# A Minibinder for a GreA/GreB C-Terminal Domain-Containing Protein

The target is the transcription elongation factor GreA/GreB C-terminal domain-containing protein from Alphaproteobacteria.

Target sequence: MTHIHPDLLEDAQQRFGELHNVREVMTKRESGAISLGRLYAYVQGAQDDAVQDILGRDLKVRRVYRSLLQKSALVHMPQALAASTQDYPERHADGCHIRLQASRAQSDQLYLIVEMSDQRRDMPQSLHLFGPDETMVRVALPAARNGVIQTIIERNSDAARLLGEPKTEIFLR
Starting binder: SEEEVKELIRAIIKELKFWIEIIKKFNSEEAVDYLFSFTKVVDKLKKLLEDSEGLEEALREFLKMYKKMMKLKKIIKKEEQ

Computed backbone of the complex, before any changes:
């Protein structure tokens, strides 16, 4: 027979009852802004134009979104404090390497290359960029091949600009 | 009895899942912390419920989570003002 201290059981029963009794009041609490549930779905890949638009305009919402990524991202590459001398700095963290490579065939395109050294890990499906100019960009990533994800981005895109900026913070999810 | 304790823990799990849905209606950095904390506790309670020797630990985990919920209650009350 499991020995449960009587005071512990009584305390748990009482606290449970208190939680249950306040449910209705708590159910009516919500912000007038985009909800956490909606933001988290966007982190996970949902299409949501309203979320995309507000992330570009509202610092509070962007901070919440960033917090969701901090809790759930597979890889986080924080801002570099020192400037890079490269046009497209390479980034390394937590067994992940991100780089851009010019396309030999198309001058207006770059290859975005994400390499994961441990191929047994979950592979990221999206790249999230937070620039110092408050720009946020989400890039969908294709399936990895031998631990390498490769996709094309436009040289003149916000994604390319942010990847070239050393102060850009990067999350892989 | 042991079964009565298990039934209480099952009810606690259901209640915490309901609170996770409440938390999702907010959009603050504090709510992010609560969302992930509550999710971890639910998962741990489910595992502890599978083992009769884990029942005391399950109750202690719930009570520790309850203290965090009191802080959440204060935050919600301030937003009314």
């Amino acid at each position: 027979m499991t020995h449960i201290h009587p005071d512990l059981l009584e305390d748990a029963q009482q606290r449970f009852g208190e939680l249950h009794n306040v449910r209705e009041v708590m159910t009516k609490r919500e912000s007038g802004a985009i909800s956490l549930g909606r933001l988290y779905a966007y982190v996970q890949g949902a299409q949501d134009d309203a979320v995309q638009d507000i992330l570009g305009r509202d610092l509070k919402v962007r901070r919440v979104y960033r917090s969701l990524l901090q809790k759930s991202a597979l890889v986080h590459m924080p801002q570099a404090l020192a400037a890079s001398t490269q046009d497209y700095p390479e980034r390394h963290a937590d067994g992940c390497h991100i780089r851009l490579q010019a396309s030999r065939a198309q001058s207006d395109q770059l290859y975005l290359i994400v390499e994961m050294s441990d191929q047994r890990r979950d592979m990221p499906q999206s790249l999230h960029l937070f620039g110092p100019d408050e720009t946020m960009v989400r890039v969908a990533l294709p399936a990895a091949r031998n631990g390498v994800i490769q996709t094309i981005i436009e040289r003149n895109s916000d994604a390319a600009r942010l990847l070239g900026e050393p102060k850009t913070e990067i999350f892989l999810r | 009895s042991e079964e009565e304790v298990k039934e209480l823990i099952r009810a606690i799990i259901k209640e915490l899942k309901f609170w996770i849905e409440i938390i999702k209606k907010f959009n603050s950095e504090e709510a992010v912390d609560y969302l992930f904390s509550f999710t971890k506790v639910v998962d741990k309670l489910k595992k502890l419920l599978e083992d009769s020797e884990g029942l005391e630990e399950a109750l202690r985990e719930f009570l520790k989570m309850y203290k965090k919920m009191m802080k959440l209650k204060k935050i919600i009350k301030k937003e009314e003002q």

Every structure and binding effect here is computed, not measured, and would need experiments to confirm it.

## Glu15Pro and Lys24Arg

Q: On the binder's helix 1, Glu15 packs on the target's Phe16, Leu19 and His20, hydrogen-bonds to His20 and forms a salt bridge with Arg23. Lys24 pairs backbone to backbone with Leu36 and Gly37. Is the Glu15Pro, Lys24Arg variant a stronger binder than the starting design?

A: No, it is predicted to bind about as well, so the starting design stays the best design so far. Pro15 keeps only Leu19, since it has no charge to offer Arg23. Arg24 keeps all of Lys24's contacts. New packing on the target's Val25 by the binder's Lys73 and Ile76 may offset the loss.

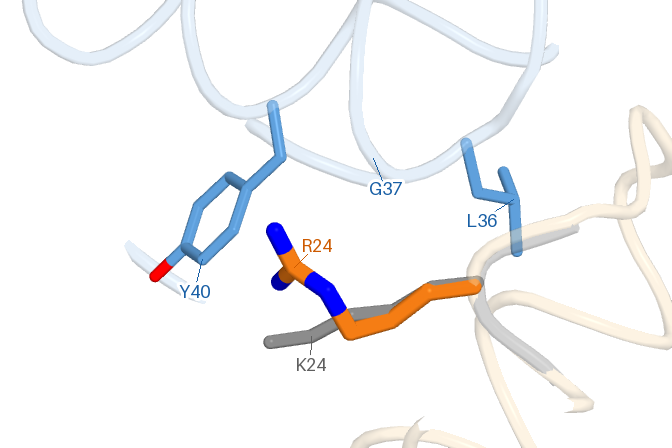
Close-up of Lys24Arg, with the old side chain gray, the new one orange and the target's Leu36, Gly37 and Tyr40 blue. The close-ups each come from a single predicted structure, whose polar contacts are dashed; only those that persist from model to model count as bonds in the text.

## Phe26Tyr and Arg60Met

Q: Phe26, in the loop after helix 1, packs on the target's Arg29 and pairs through its backbone with Leu36. Arg60, on helix 3, packs on Leu8. Evaluate how Phe26Tyr with Arg60Met affects binding.

A: The variant probably matches the best design so far, which stays in place. Tyr26 keeps the backbone pairing but loses Arg29, while Met60 still packs on Leu8. The pairing probably survives because it doesn't depend on the side chain.

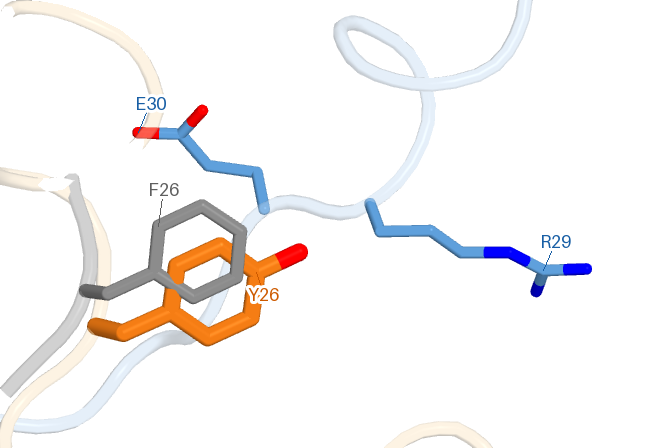
Close-up of Phe26Tyr near the target's Arg29 and Glu30.

## Glu29Tyr, Ser52His and Glu56Val

Q: Glu29, on helix 2, packs on the target's Arg63 and Val64 and hydrogen-bonds to Ser67. On helix 3, Ser52 hydrogen-bonds to Thr2 through its backbone, and Glu56 packs on Leu8. True or false: Glu29Tyr, Ser52His and Glu56Val together would cost the binder some of its binding?

A: True; a large loss is predicted, and the best design so far is unchanged. The model finds no dependable binding position, so there are no new contacts to read. Tyr29 lacks the negative charge that suits Arg63, but the three mutations can't be separated.

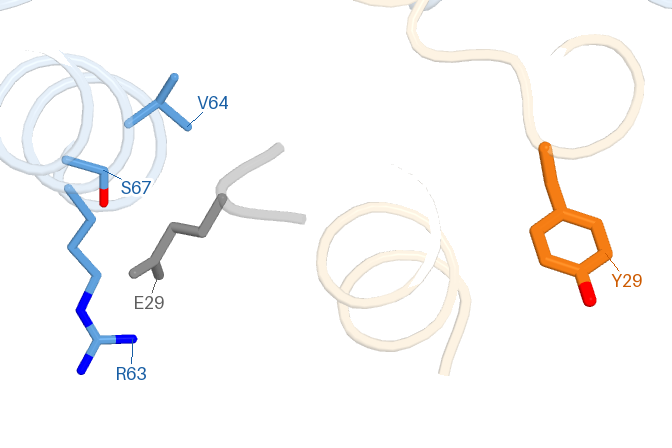
Close-up of Glu29Tyr, with the variant laid onto the earlier design's pose, near the target's Arg63, Val64 and Ser67.

## Lys14Glu and Lys25Ser

Q: Both residues are on helix 1. Lys14 has no steady contact with the target, while Lys25's side chain hydrogen-bonds to the backbone of Thr27. Good or bad for binding: Lys14Glu with Lys25Ser?

A: Good, by prediction. Both mutations are carried forward in a new best design so far. Ser25 packs on the target's Lys28 and Arg29 and hydrogen-bonds to Arg29's backbone; Glu14 still has no steady contact. Removing a positive charge beside two positive target residues may ease repulsion.

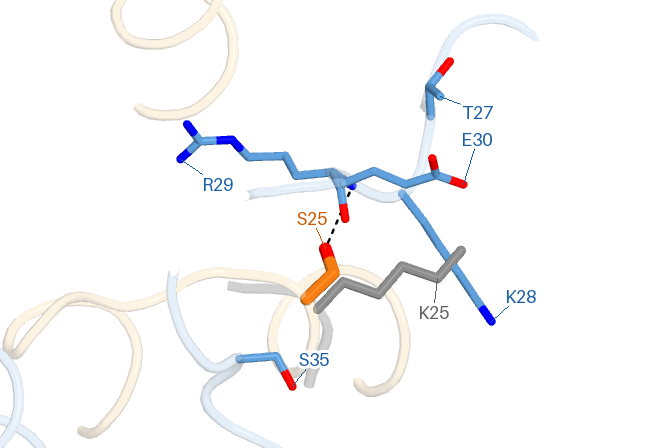
Close-up of Lys25Ser near the target's Thr27, Lys28, Arg29, Glu30 and Ser35.

## Phe18Gln, Glu53Leu and Leu63Tyr

Q: Phe18, on helix 1, packs on the target's Arg23. On helix 3, Glu53 only grazes Thr2, and Leu63 packs on Asp11, Ala12 and Arg15. Is the variant with Phe18Gln, Glu53Leu and Leu63Tyr a stronger binder than the best design so far?

A: No, the two are predicted to be equivalent, and the earlier design is kept. Gln18 still packs on Arg23, and Leu53 still grazes Thr2. Tyr63 keeps only Arg15, and the binder's Leu59 loses Leu9 and Ala12. New contacts elsewhere, such as Val5 on the target's Ile4, may compensate.

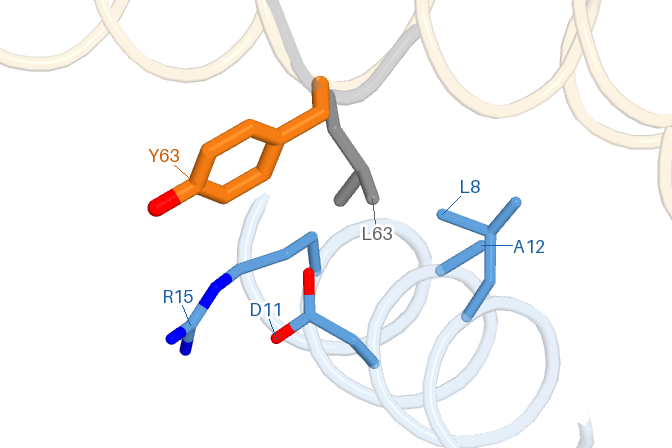
Close-up of Leu63Tyr near the target's Leu8, Asp11, Ala12 and Arg15.

## Glu2Met and Arg60Val

Q: Glu2, at the start of helix 1, grazes the target's Met1. Arg60, on helix 3, packs on Leu8. Is the Glu2Met, Arg60Val variant a stronger binder?

A: No, it is predicted to bind about as well, and neither mutation is carried forward. Met2 now packs on the target's Met1 and Ile4, a match of hydrophobic side chains, and Val60 keeps Leu8. The contacts don't explain why this brings no predicted gain.

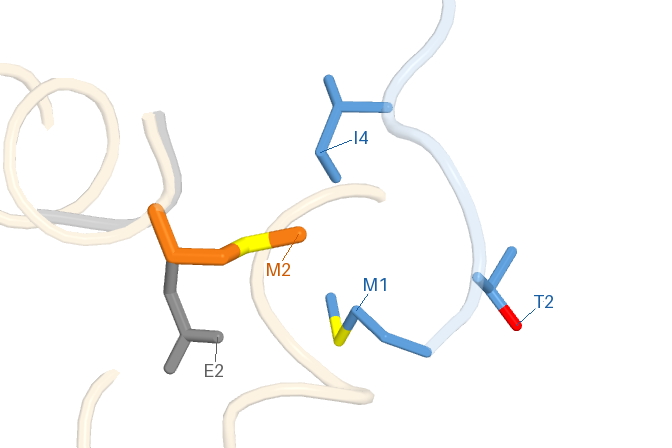
Close-up of Glu2Met near the target's Met1, Thr2 and Ile4.

## Phe26Trp, Glu29Phe and Glu79Asp

Q: Phe26 packs on the target's Arg29 and pairs with Leu36's backbone. Glu29 packs on Arg63 and Val64 and hydrogen-bonds to Ser67. Glu79, near the end of helix 3, forms a salt bridge with Arg29. Evaluate how Phe26Trp, Glu29Phe and Glu79Asp together affect binding.

A: The variant is expected to underperform the best design so far by a wide margin, so that design stays. Trp26 keeps only the backbone pairing, Phe29 just grazes Val64, and Asp79 has no steady contact. Losing polar and charged partners for Ser67 and Arg29 probably contributes, though no single mutation can be blamed.

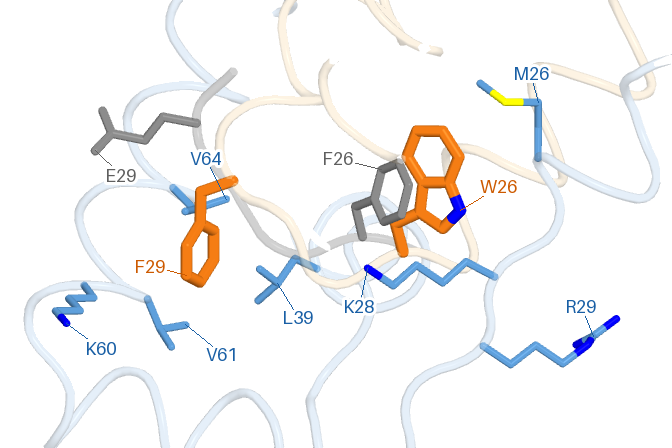
Close-up of Phe26Trp and Glu29Phe near the target's Met26, Lys28, Arg29, Leu39, Lys60, Val61 and Val64.

## Glu21Asp, Leu63Phe and Tyr66Asp

Q: Glu21, on helix 1, grazes the target's Lys28. On helix 3, Leu63 packs on Asp11, Ala12 and Arg15, while Tyr66 packs on Arg15 and Leu19 and hydrogen-bonds to Glu18. True or false: Glu21Asp, Leu63Phe and Tyr66Asp together would cost the binder some of its binding?

A: True, some binding is predicted to be lost, and the best design so far stands. Asp66 gains a salt bridge with Arg15 but loses Leu19 and Glu18. Phe63 loses Ala12, and Asp21 still grazes Lys28. An acidic side chain probably suits Arg15 but not neighboring Glu18, which is also negative.

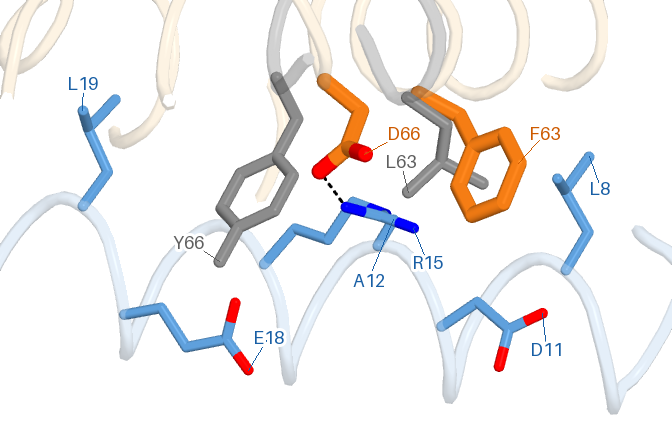
Close-up of Leu63Phe and Tyr66Asp near the target's Leu8, Asp11, Ala12, Arg15, Glu18 and Leu19.

## Leu8Glu, Ser52Arg and Glu53Met

Q: Leu8, on helix 1, packs on the target's Ala12, Gln13 and Phe16. Ser52 and Glu53, at the start of helix 3, graze Thr2. Good or bad for binding: Leu8Glu, Ser52Arg and Glu53Met together?

A: Bad, with a large predicted loss; the best design so far is kept. The model no longer places the binder reliably, so new contacts can't be described. A charged Glu8 is a poor match for hydrophobic Phe16, a likely but unisolated cause.

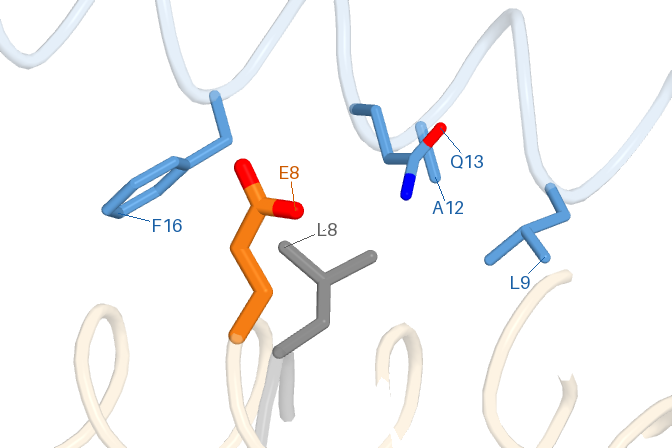
Close-up of Leu8Glu, with the variant laid onto the earlier design's pose, near the target's Leu9, Ala12, Gln13 and Phe16.

## Glu56Pro, Phe62Asp and Leu63Phe

Q: All three residues are on helix 3. Glu56 packs on the target's Leu8; Phe62 on Ala12, Arg15, Phe16 and Leu19; Leu63 on Asp11, Ala12 and Arg15. Is the variant with Glu56Pro, Phe62Asp and Leu63Phe a stronger binder than the best design so far?

A: No, it is predicted to be far weaker, and nothing is carried forward. Again the model gives no trustworthy placement. Asp62 would put a charge where a large hydrophobic side chain met Phe16 and Leu19, but Pro56 could also contribute.

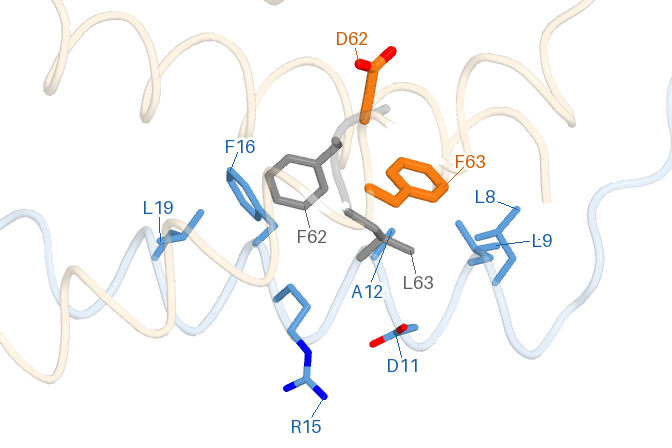
Close-up of Phe62Asp and Leu63Phe, with the variant laid onto the earlier design's pose, near the target's Leu8, Leu9, Asp11, Ala12, Arg15, Phe16 and Leu19.

## Phe36Val and Phe62Tyr

Q: Phe36, on helix 2, packs on the target's Tyr40, Lys71 and Ser72. Phe62, on helix 3, packs on Ala12, Arg15, Phe16 and Leu19. Is the Phe36Val, Phe62Tyr variant a stronger binder?

A: No, it is predicted to be a much weaker binder, so the best design so far remains. Val36 loses Tyr40. Tyr62 loses Ala12 and Leu19, though its side chain gains a hydrogen bond to Phe16's backbone. Lost hydrophobic contact probably outweighs that gain, but the two mutations' shares are unknown.

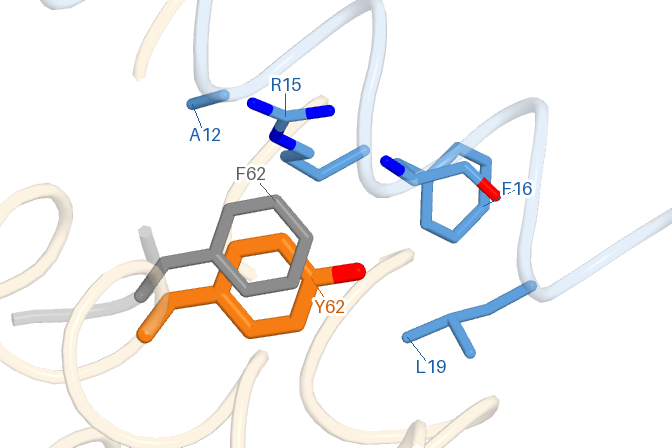
Close-up of Phe62Tyr near the target's Ala12, Arg15, Phe16 and Leu19.

## Phe26Gln, Glu53Ser and Lys73Ala

Q: Phe26 packs on the target's Arg29 and pairs with Leu36's backbone. On helix 3, Glu53 grazes Thr2 and Lys73 grazes Val22. Evaluate how Phe26Gln, Glu53Ser and Lys73Ala together affect binding.

A: The variant probably outperforms the best design so far and replaces it, with all three mutations carried forward. Gln26 keeps the backbone pairing, Ser53 has no steady contact, and Ala73 grazes Val22 and Met26. The binder's Met70 now packs on Leu19 and Val22. Swapping a charged lysine for small, nonpolar alanine may suit this hydrophobic patch.

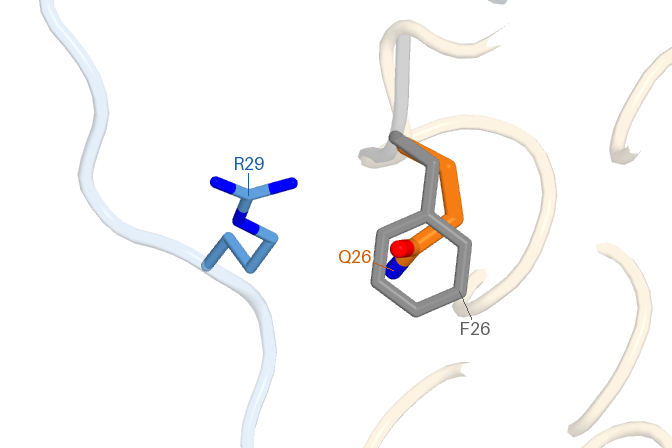
Close-up of Phe26Gln near the target's Arg29.

## Glu7Asn and Ile22Leu

Q: Both residues are on helix 1. Glu7 has no steady contact with the target, and Ile22 packs on Met26. True or false: Glu7Asn with Ile22Leu would cost the binder some of its binding?

A: True; a large loss is predicted, and the best design so far stays. Leu22 still packs on Met26, and Asn7 touches nothing steadily. Elsewhere, the binder's Trp19 loses Met26, Met70 loses Leu19, and Glu79 loses its salt bridge with Arg29. Why such mild mutations would do this isn't clear from the contacts.

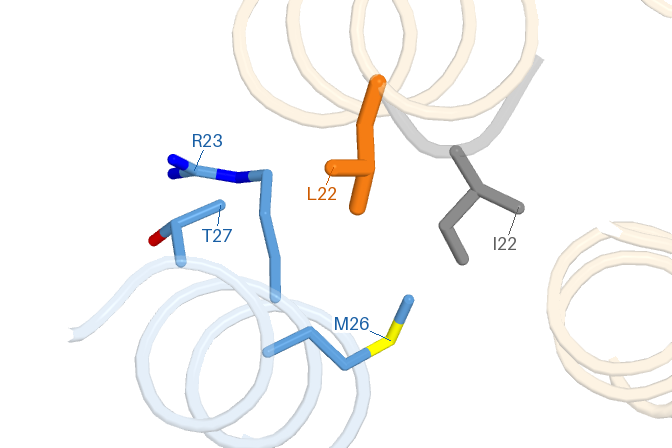
Close-up of Ile22Leu, with the old binder laid onto the new pose, near the target's Arg23, Met26 and Thr27.

## Phe18Leu, Asp33Glu and Leu35Gly

Q: Phe18, on helix 1, packs on the target's Arg23. On helix 2, Asp33 forms a salt bridge with Lys71, and Leu35 packs on Leu36 and Tyr40. Good or bad for binding: Phe18Leu, Asp33Glu and Leu35Gly together?

A: Bad, with a large predicted loss; the earlier design is kept. The binder shifts on the target, and Lys24 loses its backbone pairing with Leu36 and Gly37. Leu18 keeps Arg23, but Glu33 and Gly35 have no steady contacts. Glycine has no side chain to cover Leu36 and Tyr40, which may be part of the cause.

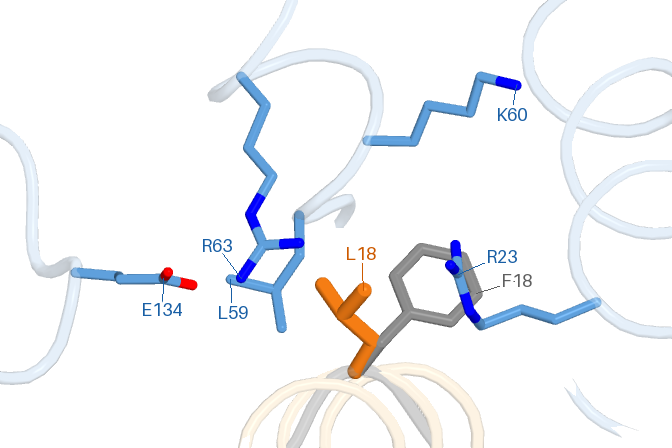
Close-up of Phe18Leu, with the old binder laid onto the new pose, near the target's Arg23, Leu59, Lys60, Arg63 and Glu134.

## Asn27Trp, Asp33Gln and Leu63Lys

Q: Asn27, in the first loop, grazes several target residues, including Ile34 and Val64. Asp33 forms a salt bridge with Lys71, and Leu63 packs on Asp11, Ala12 and Arg15. Is the variant with Asn27Trp, Asp33Gln and Leu63Lys a stronger binder than the best design so far?

A: No, it is predicted to be far weaker, and the best design so far holds. Trp27 packs on Ile34, Ser35, Leu39, Val61 and Val64, but Gln33 has no steady contact and Lys63 only grazes Asp11. Uncharged Gln33 can't form the salt bridge, and Lys63 brings a positive charge near Arg15; either may outweigh Trp27's added packing.

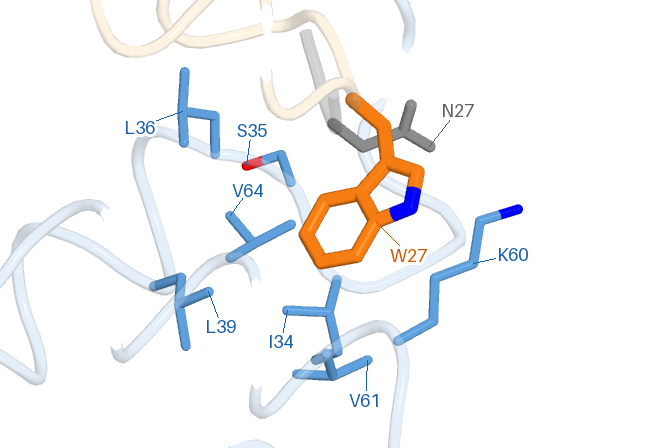
Close-up of Asn27Trp near the target's Ile34, Ser35, Leu36, Leu39, Lys60, Val61 and Val64.

## Ile9Val, Asn27Leu and Glu80Gln

Q: Ile9, on helix 1, has no steady contact with the target. Asn27 grazes a group including Ile34 and Val64, and Glu80, near the binder's end, grazes Thr27. Is the Ile9Val, Asn27Leu, Glu80Gln variant a stronger binder?

A: Yes, it is predicted to be stronger, and all three mutations are carried forward in a new best design so far. Leu27 packs on Val64, a hydrophobic match, and Gln80's side chain hydrogen-bonds to Thr27's backbone. Val9 still makes no steady contact. Which mutation matters most is unknown.

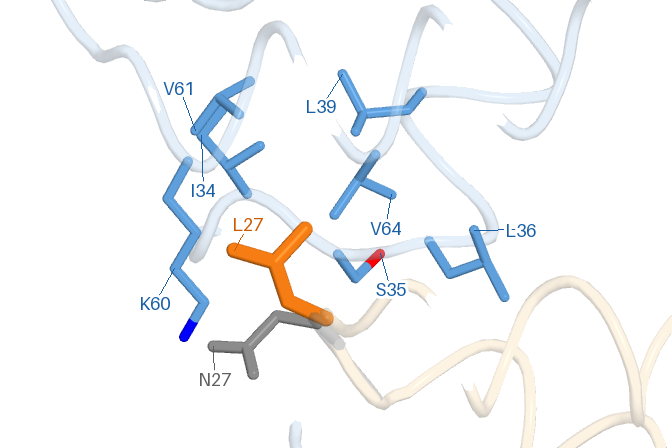
Close-up of Asn27Leu near the target's Ile34, Ser35, Leu36, Leu39, Lys60, Val61 and Val64.

## Glu15Ala and Leu35Gln

Q: Glu15, on helix 1, packs on the target's Phe16 and His20, hydrogen-bonds to His20 and forms a salt bridge with Arg23. Leu35, on helix 2, packs on Leu36 and Tyr40. Evaluate how Glu15Ala with Leu35Gln affects binding.

A: The variant probably underperforms the best design so far, which is kept. Ala15 only grazes Phe16, and Gln35 keeps Leu36 but loses Tyr40. Losing a charge partner for Arg23 and hydrophobic cover for Tyr40 could both contribute.

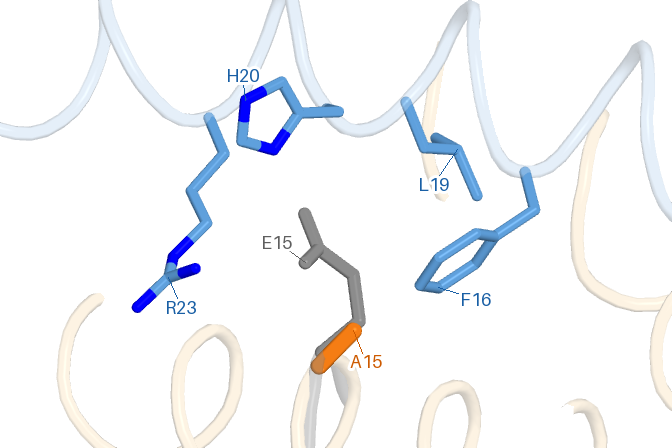
Close-up of Glu15Ala near the target's Phe16, Leu19, His20 and Arg23.

## The Best Design Overall

The best design overall is the one that gained Ile9Val, Asn27Leu and Glu80Gln, on top of Lys14Glu, Lys25Ser, Phe26Gln, Glu53Ser and Lys73Ala. It is predicted to bind far more strongly than the starting design.

Final binder: SEEEVKELVRAIIEELKFWIEIIKSQLSEEAVDYLFSFTKVVDKLKKLLEDSSGLEEALREFLKMYKKMMKLAKIIKKEQQ

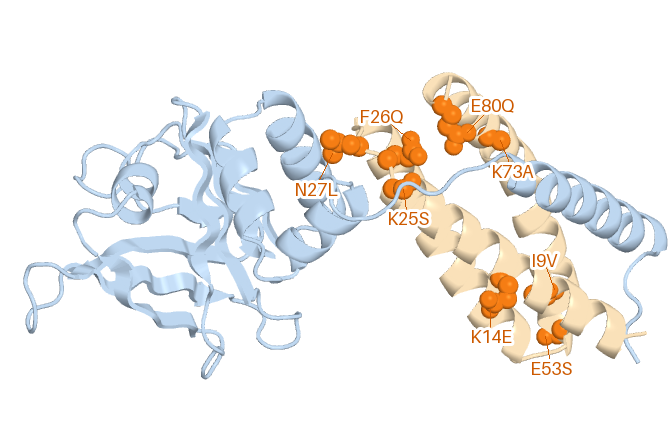
The whole final complex, with the target pale blue, the binder pale orange and the side chains that differ from the start shown as orange spheres.

## What This Target Wants from a Binder

The predictions favor a hydrophobic core on helices 1 and 3. Leu8, Leu59 and Phe62 of the binder cover the target's Leu8, Leu9, Ala12, Phe16 and Leu19. Variants with an acidic residue at 8 or 62 fare far worse, as does the one with Tyr62, though always alongside other mutations. Leu63 looks like a sound default: Tyr63 came in a variant that held level, while Phe63 and Lys63 came only in weaker ones.

On helix 2, the predictions favor Leu35 and Phe36 against Leu36 and Tyr40, Asp33 opposite Lys71, and Glu29 beside Arg63. Both variants that replace Asp33 lose its salt bridge, and both that put an aromatic at 29 fare far worse, but never as single mutations.

Around the rim, polar residues have a place. Tyr66 reaches both Leu19 and Glu18, and Ser25 sits well by Lys28 and Arg29. Glu15 pairs with Arg23, yet its value is less certain, because Pro15 came in a variant that held level. Position 26 works mainly through its backbone and accepts Tyr or Gln, while position 27 appears to suit a modest hydrophobic such as Leu.

What to avoid, on these predictions, is charge against the hydrophobic core, added positive charge near the target's arginines and lysines, and the assumption that more packing in one place makes up for contacts lost in another.